Designing a minibinder for bacterial 50S ribosomal protein L10

Target sequence: MPSEKNQDELAQLTEKLDKAKAVYFTDFLGLDVSSITELRSEFFKASIEFKVAKNTLLKLAAENINLEGLDDFLVGSTAIAISYDEPTAPAKVLKKFTEDHDKPEVKAILFDGEVLDGSEYLKFATLPTKMNYLLS

Starting binder: MKKKAKKVAQKVLNKMKKGGLGYFETSLEFYESLYETAEENGAADELTKEDLREIVAFLRKEVAKEKAKQ

Predicted structure:
Amino acid sequence: MPSEKNQDELAQLTEKLDKAKAVYFTDFLGLDVSSITELRSEFFKASIEFKVAKNTLLKLAAENINLEGLDDFLVGSTAIAISYDEPTAPAKVLKKFTEDHDKPEVKAILFDGEVLDGSEYLKFATLPTKMNYLLS
Amino acid sequence: MKKKAKKVAQKVLNKMKKGGLGYFETSLEFYESLYETAEENGAADELTKEDLREIVAFLRKEVAKEKAKQ
Repeated sequence: MPSEKNQDELAQLTEKLDKAKAVYFTDFLGLDVSSITELRSEFFKASIEFKVAKNTLLKLAAENINLEGLDDFLVGSTAIAISYDEPTAPAKVLKKFTEDHDKPEVKAILFDGEVLDGSEYLKFATLPTKMNYLLS
Repeated sequence: MKKKAKKVAQKVLNKMKKGGLGYFETSLEFYESLYETAEENGAADELTKEDLREIVAFLRKEVAKEKAKQ
């Protein structure tokens, strides 16, 4: 039976997935808490929301926004990096962080309503910044 | 072990002085979820489950204090 807490968390996740410019789904299993804390600090400095979420609630949230293709990625431990402003910023943080720590793995990317394979995050890390885009 | 938990707790406290309630609620939720995940996986983390419990307890207390100011 869904609890009030789970219903509230589901509503929040649904809104976040719907409103975000990009969501990076990561597998943080195997990172120690010191390393996770460093990563969380880097996301915070870049104005990126970083949240651990239950896979069952993420699946329901994806269903609520009619998003297909995400379910197979939602196994194991999942943390989401959410950017409402600069869609490439989480990729740049992740690329720099993984140079020192083989982890986290990027499982999938939600961008502009589409689910992409997580390996594509490296391509996003090389894309022009918002400032360059605005100048062109 | 306990020293590592204390370092994490101190980092959060320092950011509390700058960030306010929203940062603490996000932090509490994050470490609560880490605790749940560590239990499921068993041994993936250098901090023990007990260390994570201590961090969560600390953060829960600090969130309650901050809410009481409102």

Every structure and every change in binding described here is a computed prediction, not a measurement.

1. Is it worth giving the binder alanine in place of Tyr31, tyrosine in place of Asp45 and methionine in place of Leu47? Probably not; binding is predicted to fall. The swaps lie in helix 2, the loop after it and helix 3. Neither version finds a reliable position on the target, so contacts cannot explain the drop. The starting design remains the incumbent, the best so far.

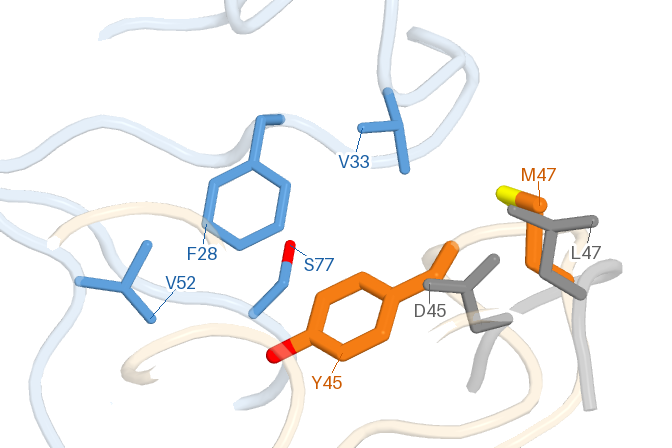
Tyrosine for Asp45 and methionine for Leu47, with old side chains gray, new ones orange, and the target's Phe28, Val33, Val52 and Ser77 blue. The close-ups each come from a single predicted structure, whose polar contacts are dashed; the discussion ignores those that don't recur across predictions.

2. What do isoleucine in place of Val12 and glycine in place of Phe24 do to affinity? They raise predicted affinity greatly. The binder now settles onto the target, with Ile12 in helix 1 resting against the target's Thr37. Gly24, in the following loop, makes no lasting contact. A longer nonpolar side chain may reach the target better, and glycine may ease the turn, but their effects cannot be separated. Both carry forward.

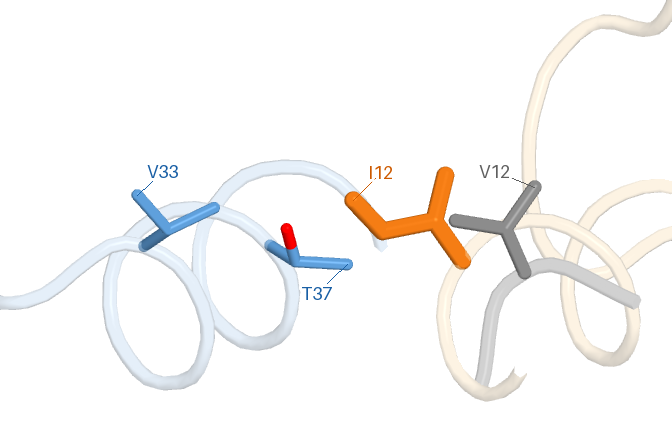
Isoleucine for Val12, with the target's Val33 and Thr37.

3. Are isoleucine in place of Val8, leucine in place of Asn41 and isoleucine in place of Val56 deleterious to binding? Yes, they are predicted to be. Ile8 in helix 1 adds the target's Ser34 to an existing contact with Val33, and Leu41 in helix 2 adds Gly76 to Ser77. Position 56, in helix 3, stays clear. But the binder shifts, and its Lys15, Gly20 and Leu21 lose their hold on the target's Thr37, Ser41 and Arg40, respectively, which may outweigh the gains. The incumbent stays.

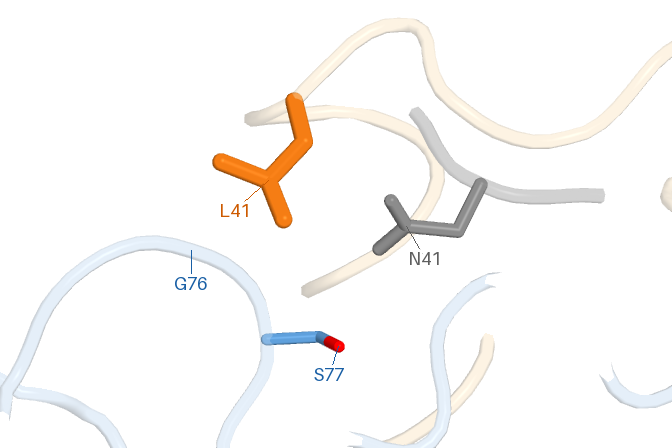
Leucine for Asn41, with the target's Gly76 and Ser77.

4. Do glutamate in place of Gly19, threonine in place of Ser33 and leucine in place of Asp45 improve recognition of the target? Yes, predicted recognition improves. In helix 1, where glycine only grazed the target's Phe44, Glu19 lies against Phe44 and Lys45 and hydrogen-bonds to Ser41. Loop residue 45 trades a like-charge encounter with the target's Asp32 for nonpolar contact with Leu31 and Ile36, plausibly relieving repulsion. Thr33 in helix 2 keeps serine's contact with the target's Val52. All three are kept.

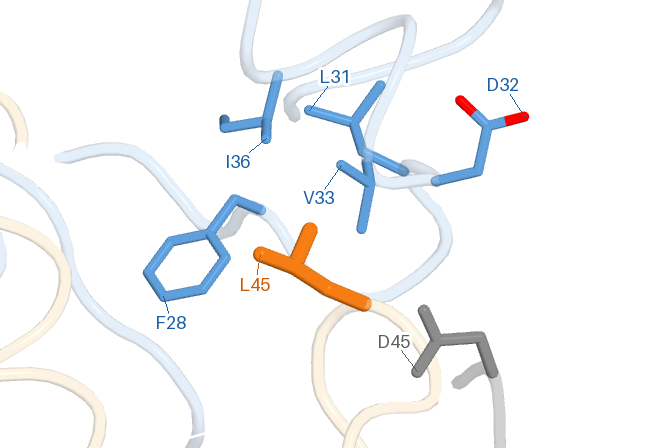
Leucine for Asp45, with the target's Phe28, Leu31, Asp32, Val33 and Ile36.

5. Would leucine in place of Tyr31 and glutamines in place of Glu36 and Glu40 be worthwhile? Probably not; a steep fall in binding is predicted. All are in helix 2. Uncharged Gln36 cannot keep the salt bridge to the target's Lys5, and Gln40 gives up a hydrogen bond to the Asn55 backbone. Leu31 loses tyrosine's light touch on the target helix around Thr37. The binder's Glu29 also parts from the target's Lys51, so weaker charge pairing may contribute. The incumbent holds.

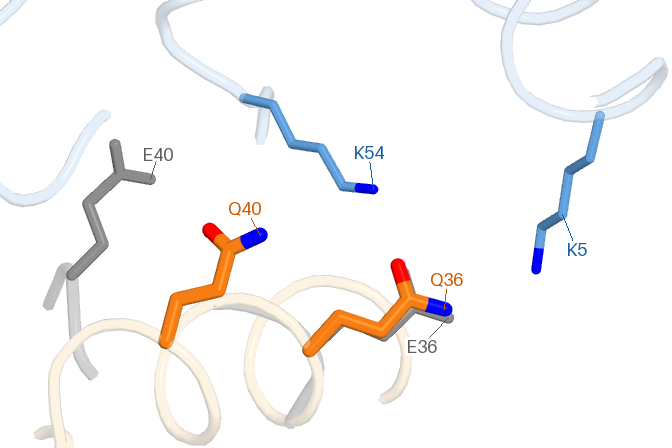
Glutamines for Glu36 and Glu40, with the target's Lys5 and Lys54.

6. How does affinity respond to glycine in place of Glu19, aspartate in place of Thr26 and isoleucine in place of Asp51? It is predicted to rise. Gly19 surrenders the hydrogen bond to the target's Ser41, and Asp26 in helix 2 only brushes Arg40, to which the threonine's backbone was hydrogen-bonded. However, Ile51 in helix 3 reaches the target's Val33, and the binder shifts so that its Ile12 meets Val33, Ser34 and Thr37. Better nonpolar packing may repay the lost bonds. This becomes the incumbent.

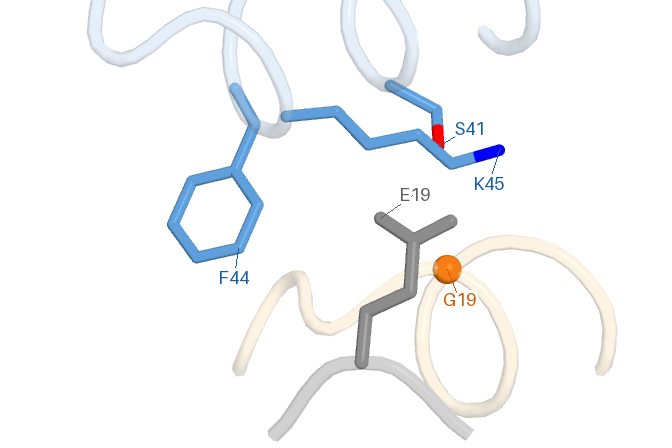
Glycine for Glu19, with the target's Ser41, Phe44 and Lys45.

7. Do arginine in place of Met16, tyrosine in place of Phe30 and leucine in place of Ala43 harm binding? Yes, severely, by prediction. The binder no longer has a dependable placement. Phe30 in helix 2 had nestled among the target's Ile36, Arg40, Phe50, Lys51 and Val52, where an added hydroxyl may fit poorly. Met16 in helix 1 had skimmed the target's Thr37 and Arg40, so arginine there could be repelled. Loop residue Ala43 had no lasting contact. No single swap can be blamed, and none is kept.

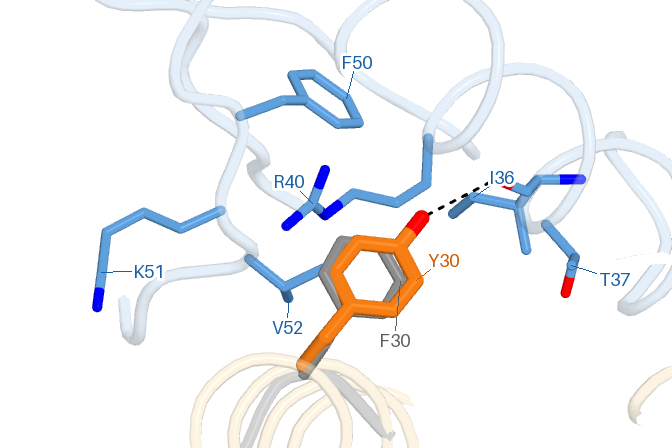
Tyrosine for Phe30, with the target's Ile36, Thr37, Arg40, Phe50, Lys51 and Val52.

8. Do serine in place of Thr33 and leucine in place of Ala38 give better recognition? Yes, the prediction improves. Both are in helix 2. Ser33 still lies against the target's Val52, while Leu38 just reaches Phe28, which alanine did not. Meanwhile, the binder's Glu32 and Glu36 lose salt bridges to the target's Lys5 and Lys54. The contacts do not readily explain the gain, though leucine and serine now pass into the incumbent.

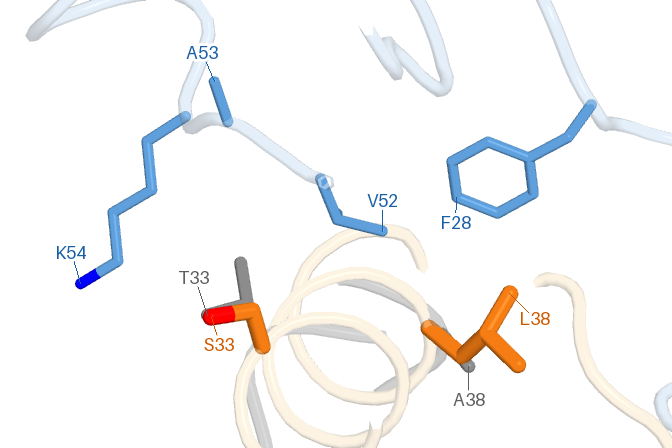
Serine for Thr33 and leucine for Ala38, with the target's Phe28, Val52, Ala53 and Lys54.

9. Is it worth putting alanine in place of Lys11, aspartate in place of Ser27 and glutamate in place of Lys61? Not for binding; little change is expected. In helix 2, serine's hydrogen bond to the target's Arg40 gives way to packing and a salt bridge with the same residue. The charges suit each other, but the set shows no net benefit. Positions 11 and 61, in helices 1 and 3, have no lasting contact before or after. The incumbent stands.

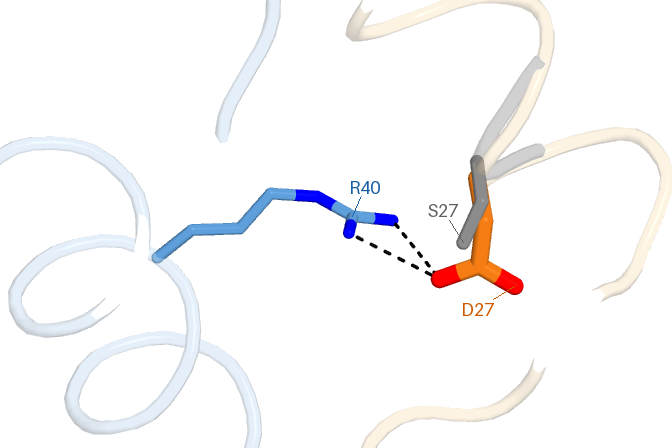
Aspartate for Ser27, with the target's Arg40.

10. What happens to affinity with threonine in place of Gly19 and valines in place of Glu40 and Ala43? Predicted affinity stays about level. Thr19 firms up contact with the target's Ser41, and Val43 does likewise with Leu29. Against that, Val40 cannot keep glutamate's salt bridge to the target's Lys54, and the binder's Lys15 loses its hydrogen bond to the target's Ser34. Gains and losses may cancel, and the swaps are dropped.

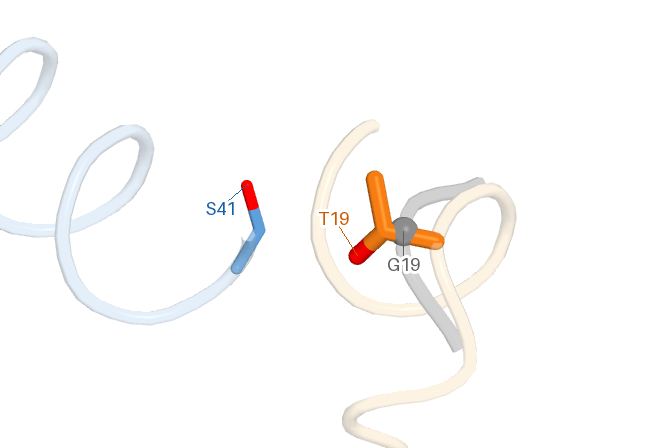
Threonine for Gly19, with the target's Ser41.

11. Are aspartate in place of Ser27, leucine in place of Asn41 and aspartate in place of Leu45 detrimental? No; they are predicted to help. Asp27 again pairs with the target's Arg40. Leu41 exchanges a hydrogen bond to the target's Ser77 for packing against Gly76 and Ser77. Position 45 is now clear of the target with either side chain, so the repulsion seen before step 4 does not return. Asp27 appeared in neutral step 9 and Leu41 in losing step 3, so their value may depend on the accompanying residues. All three carry forward.

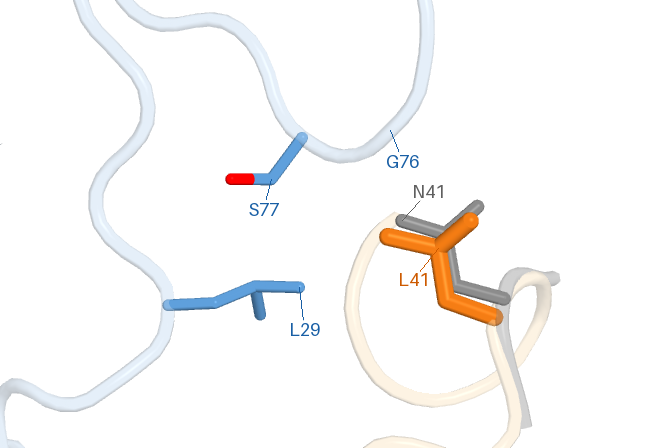
Leucine for Asn41, with the target's Leu29, Gly76 and Ser77.

12. Is recognition improved by tryptophan in place of Met16 and glutamine in place of Gly19? No, it is predicted to worsen. These helix 1 positions had only skimmed the target. Trp16 now presses against the target's Arg40 and Ser41, and Gln19 hydrogen-bonds to Ser41. Yet the binder's Lys15 loses its bond to the target's Ser34, and its Leu21 leaves Arg40. The added bulk may displace more useful contacts. The incumbent stays.

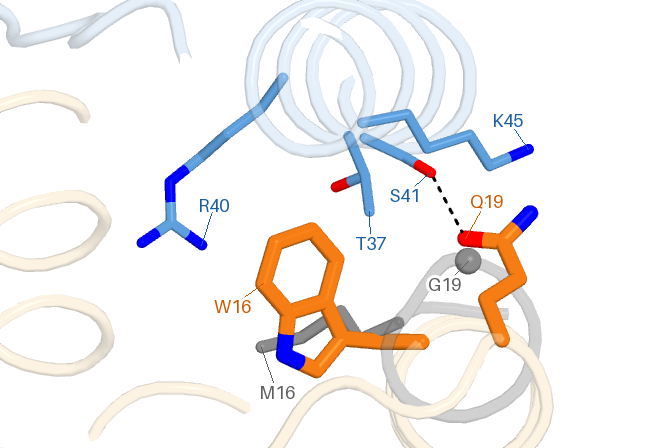
Tryptophan for Met16 and glutamine for Gly19, with the target's Thr37, Arg40, Ser41 and Lys45.

13. Would histidine in place of Met16, valine in place of Thr37 and arginine in place of Leu38 pay off? Probably not; predicted binding drops sharply. His16 settles against the target's Thr37. In helix 2, Val37 keeps the target's Phe28 but loses Ser77, which may prefer threonine's hydroxyl. Charged Arg38 abandons leucine's light contact with the target's nonpolar Phe28 and Leu29. The binder's Asp27 and Phe30 also lose some packing, suggesting a less snug helix. Nothing carries forward.

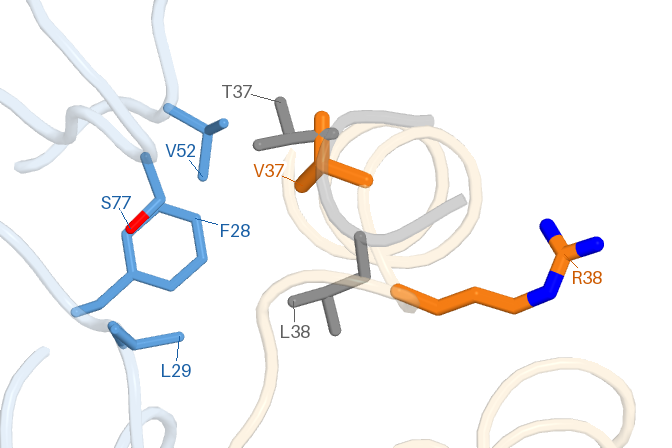
Valine for Thr37 and arginine for Leu38, with the target's Phe28, Leu29, Val52 and Ser77.

14. What do asparagines in place of Met16 and Leu34 do to affinity? They lower it substantially in the prediction. Leu34 in helix 2 spanned the target's Phe28 and Ile36, whereas polar Asn34 keeps only Phe28, probably a poor match for this oily patch. Asn16 meets the target's Thr37, but the binder's Lys15 and Leu21 lose contacts, and its Lys18 approaches the target's like-charged Arg40. The incumbent holds.

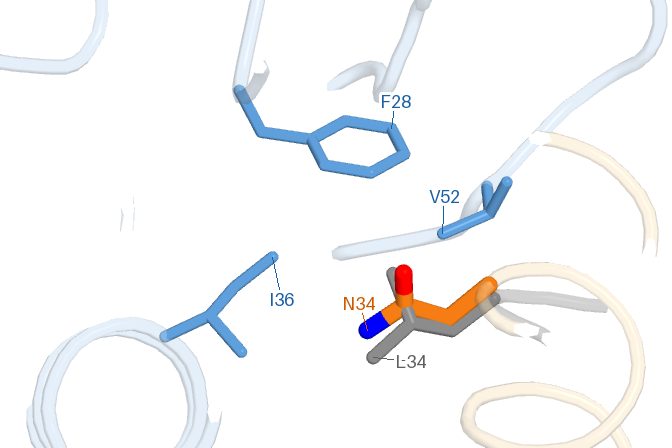
Asparagine for Leu34, with the target's Phe28, Ile36 and Val52.

15. Are valine in place of Lys15, tryptophan in place of Leu21 and histidine in place of Tyr31 damaging to binding? Yes, a large loss is predicted. Val15 in helix 1 still touches the target's Thr37 but cannot hydrogen-bond to Ser34. The shorter His31 loses tyrosine's hydrogen bond to that same Thr37. In the loop, Trp21 meets the target's Arg40, Ser41 and Phe44 just as leucine did, so its bulk adds no new partner. The missing bonds are a plausible cause. These swaps are discarded.

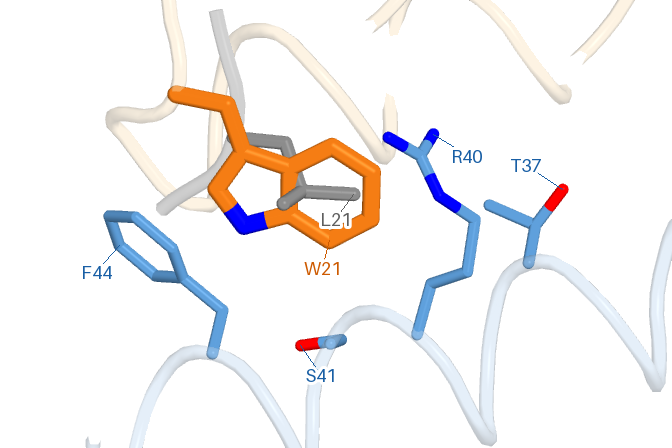
Tryptophan for Leu21, with the target's Thr37, Arg40, Ser41 and Phe44.

16. Do methionine in place of Leu21, glutamate in place of Asp27 and tyrosine in place of Phe30 confer better recognition? No, predicted recognition is much worse. Met21 keeps leucine's partners, while Glu27 retains the salt bridge to the target's Arg40 but not the packing. Tyr30 hydrogen-bonds to the backbone of the target's Ile36, yet loses packing against Ile36 and Lys51. Together with step 7, this suggests that the site prefers a ring without a hydroxyl, though tyrosine is never tried alone. The incumbent stands.

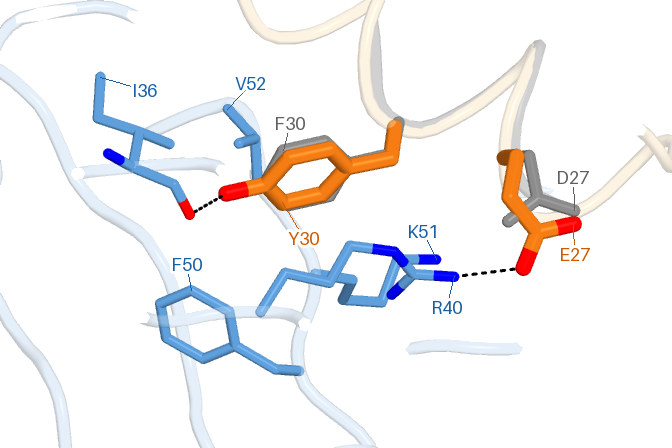
Tyrosine for Phe30 and glutamate for Asp27, with the target's Ile36, Arg40, Phe50, Lys51 and Val52.

The best design overall comes from step 11. It has a well-defined modelled interface and is predicted to bind far better than the start, from which it differs by Ile12, Gly24, Asp26, Asp27, Leu38, Leu41 and Ile51.

Final binder: MKKKAKKVAQKILNKMKKGGLGYGEDDLEFYESLYETLEELGAADELTKEILREIVAFLRKEVAKEKAKQ

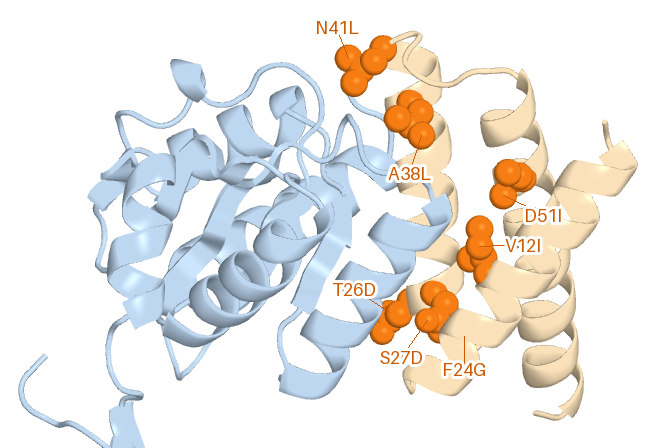
The final complex, with the target pale blue, the binder pale orange and side chains that differ from the start as orange spheres.

The predictions favor a nonpolar center on the binder's helix 2: phenylalanine at 30 against the target's Ile36, Arg40 and strand from Phe50 to Val52, and leucine at 34 over Phe28 and Ile36. The binder's Ser33, Thr37, Leu41 and Ala43 extend this surface across the target's Val52, Phe28, Gly76, Ser77 and Leu29. Along the target helix from Val33 to Phe44, the favored design places nonpolar side chains at 12, 21 and 52.

Around that center, the predictions favor matched polar partners: binder Asp27 with target Arg40, Glu29 with Lys51, Lys15 with Ser34, and Tyr31 with Thr37. They disfavor sets of swaps that put tyrosine at 30, asparagine at 34 or arginine at 38, or that replace Lys15, Met16 or Tyr31. Because swaps always come in groups, each of these preferences is an inference, and new contacts that cost established ones often bring no predicted gain.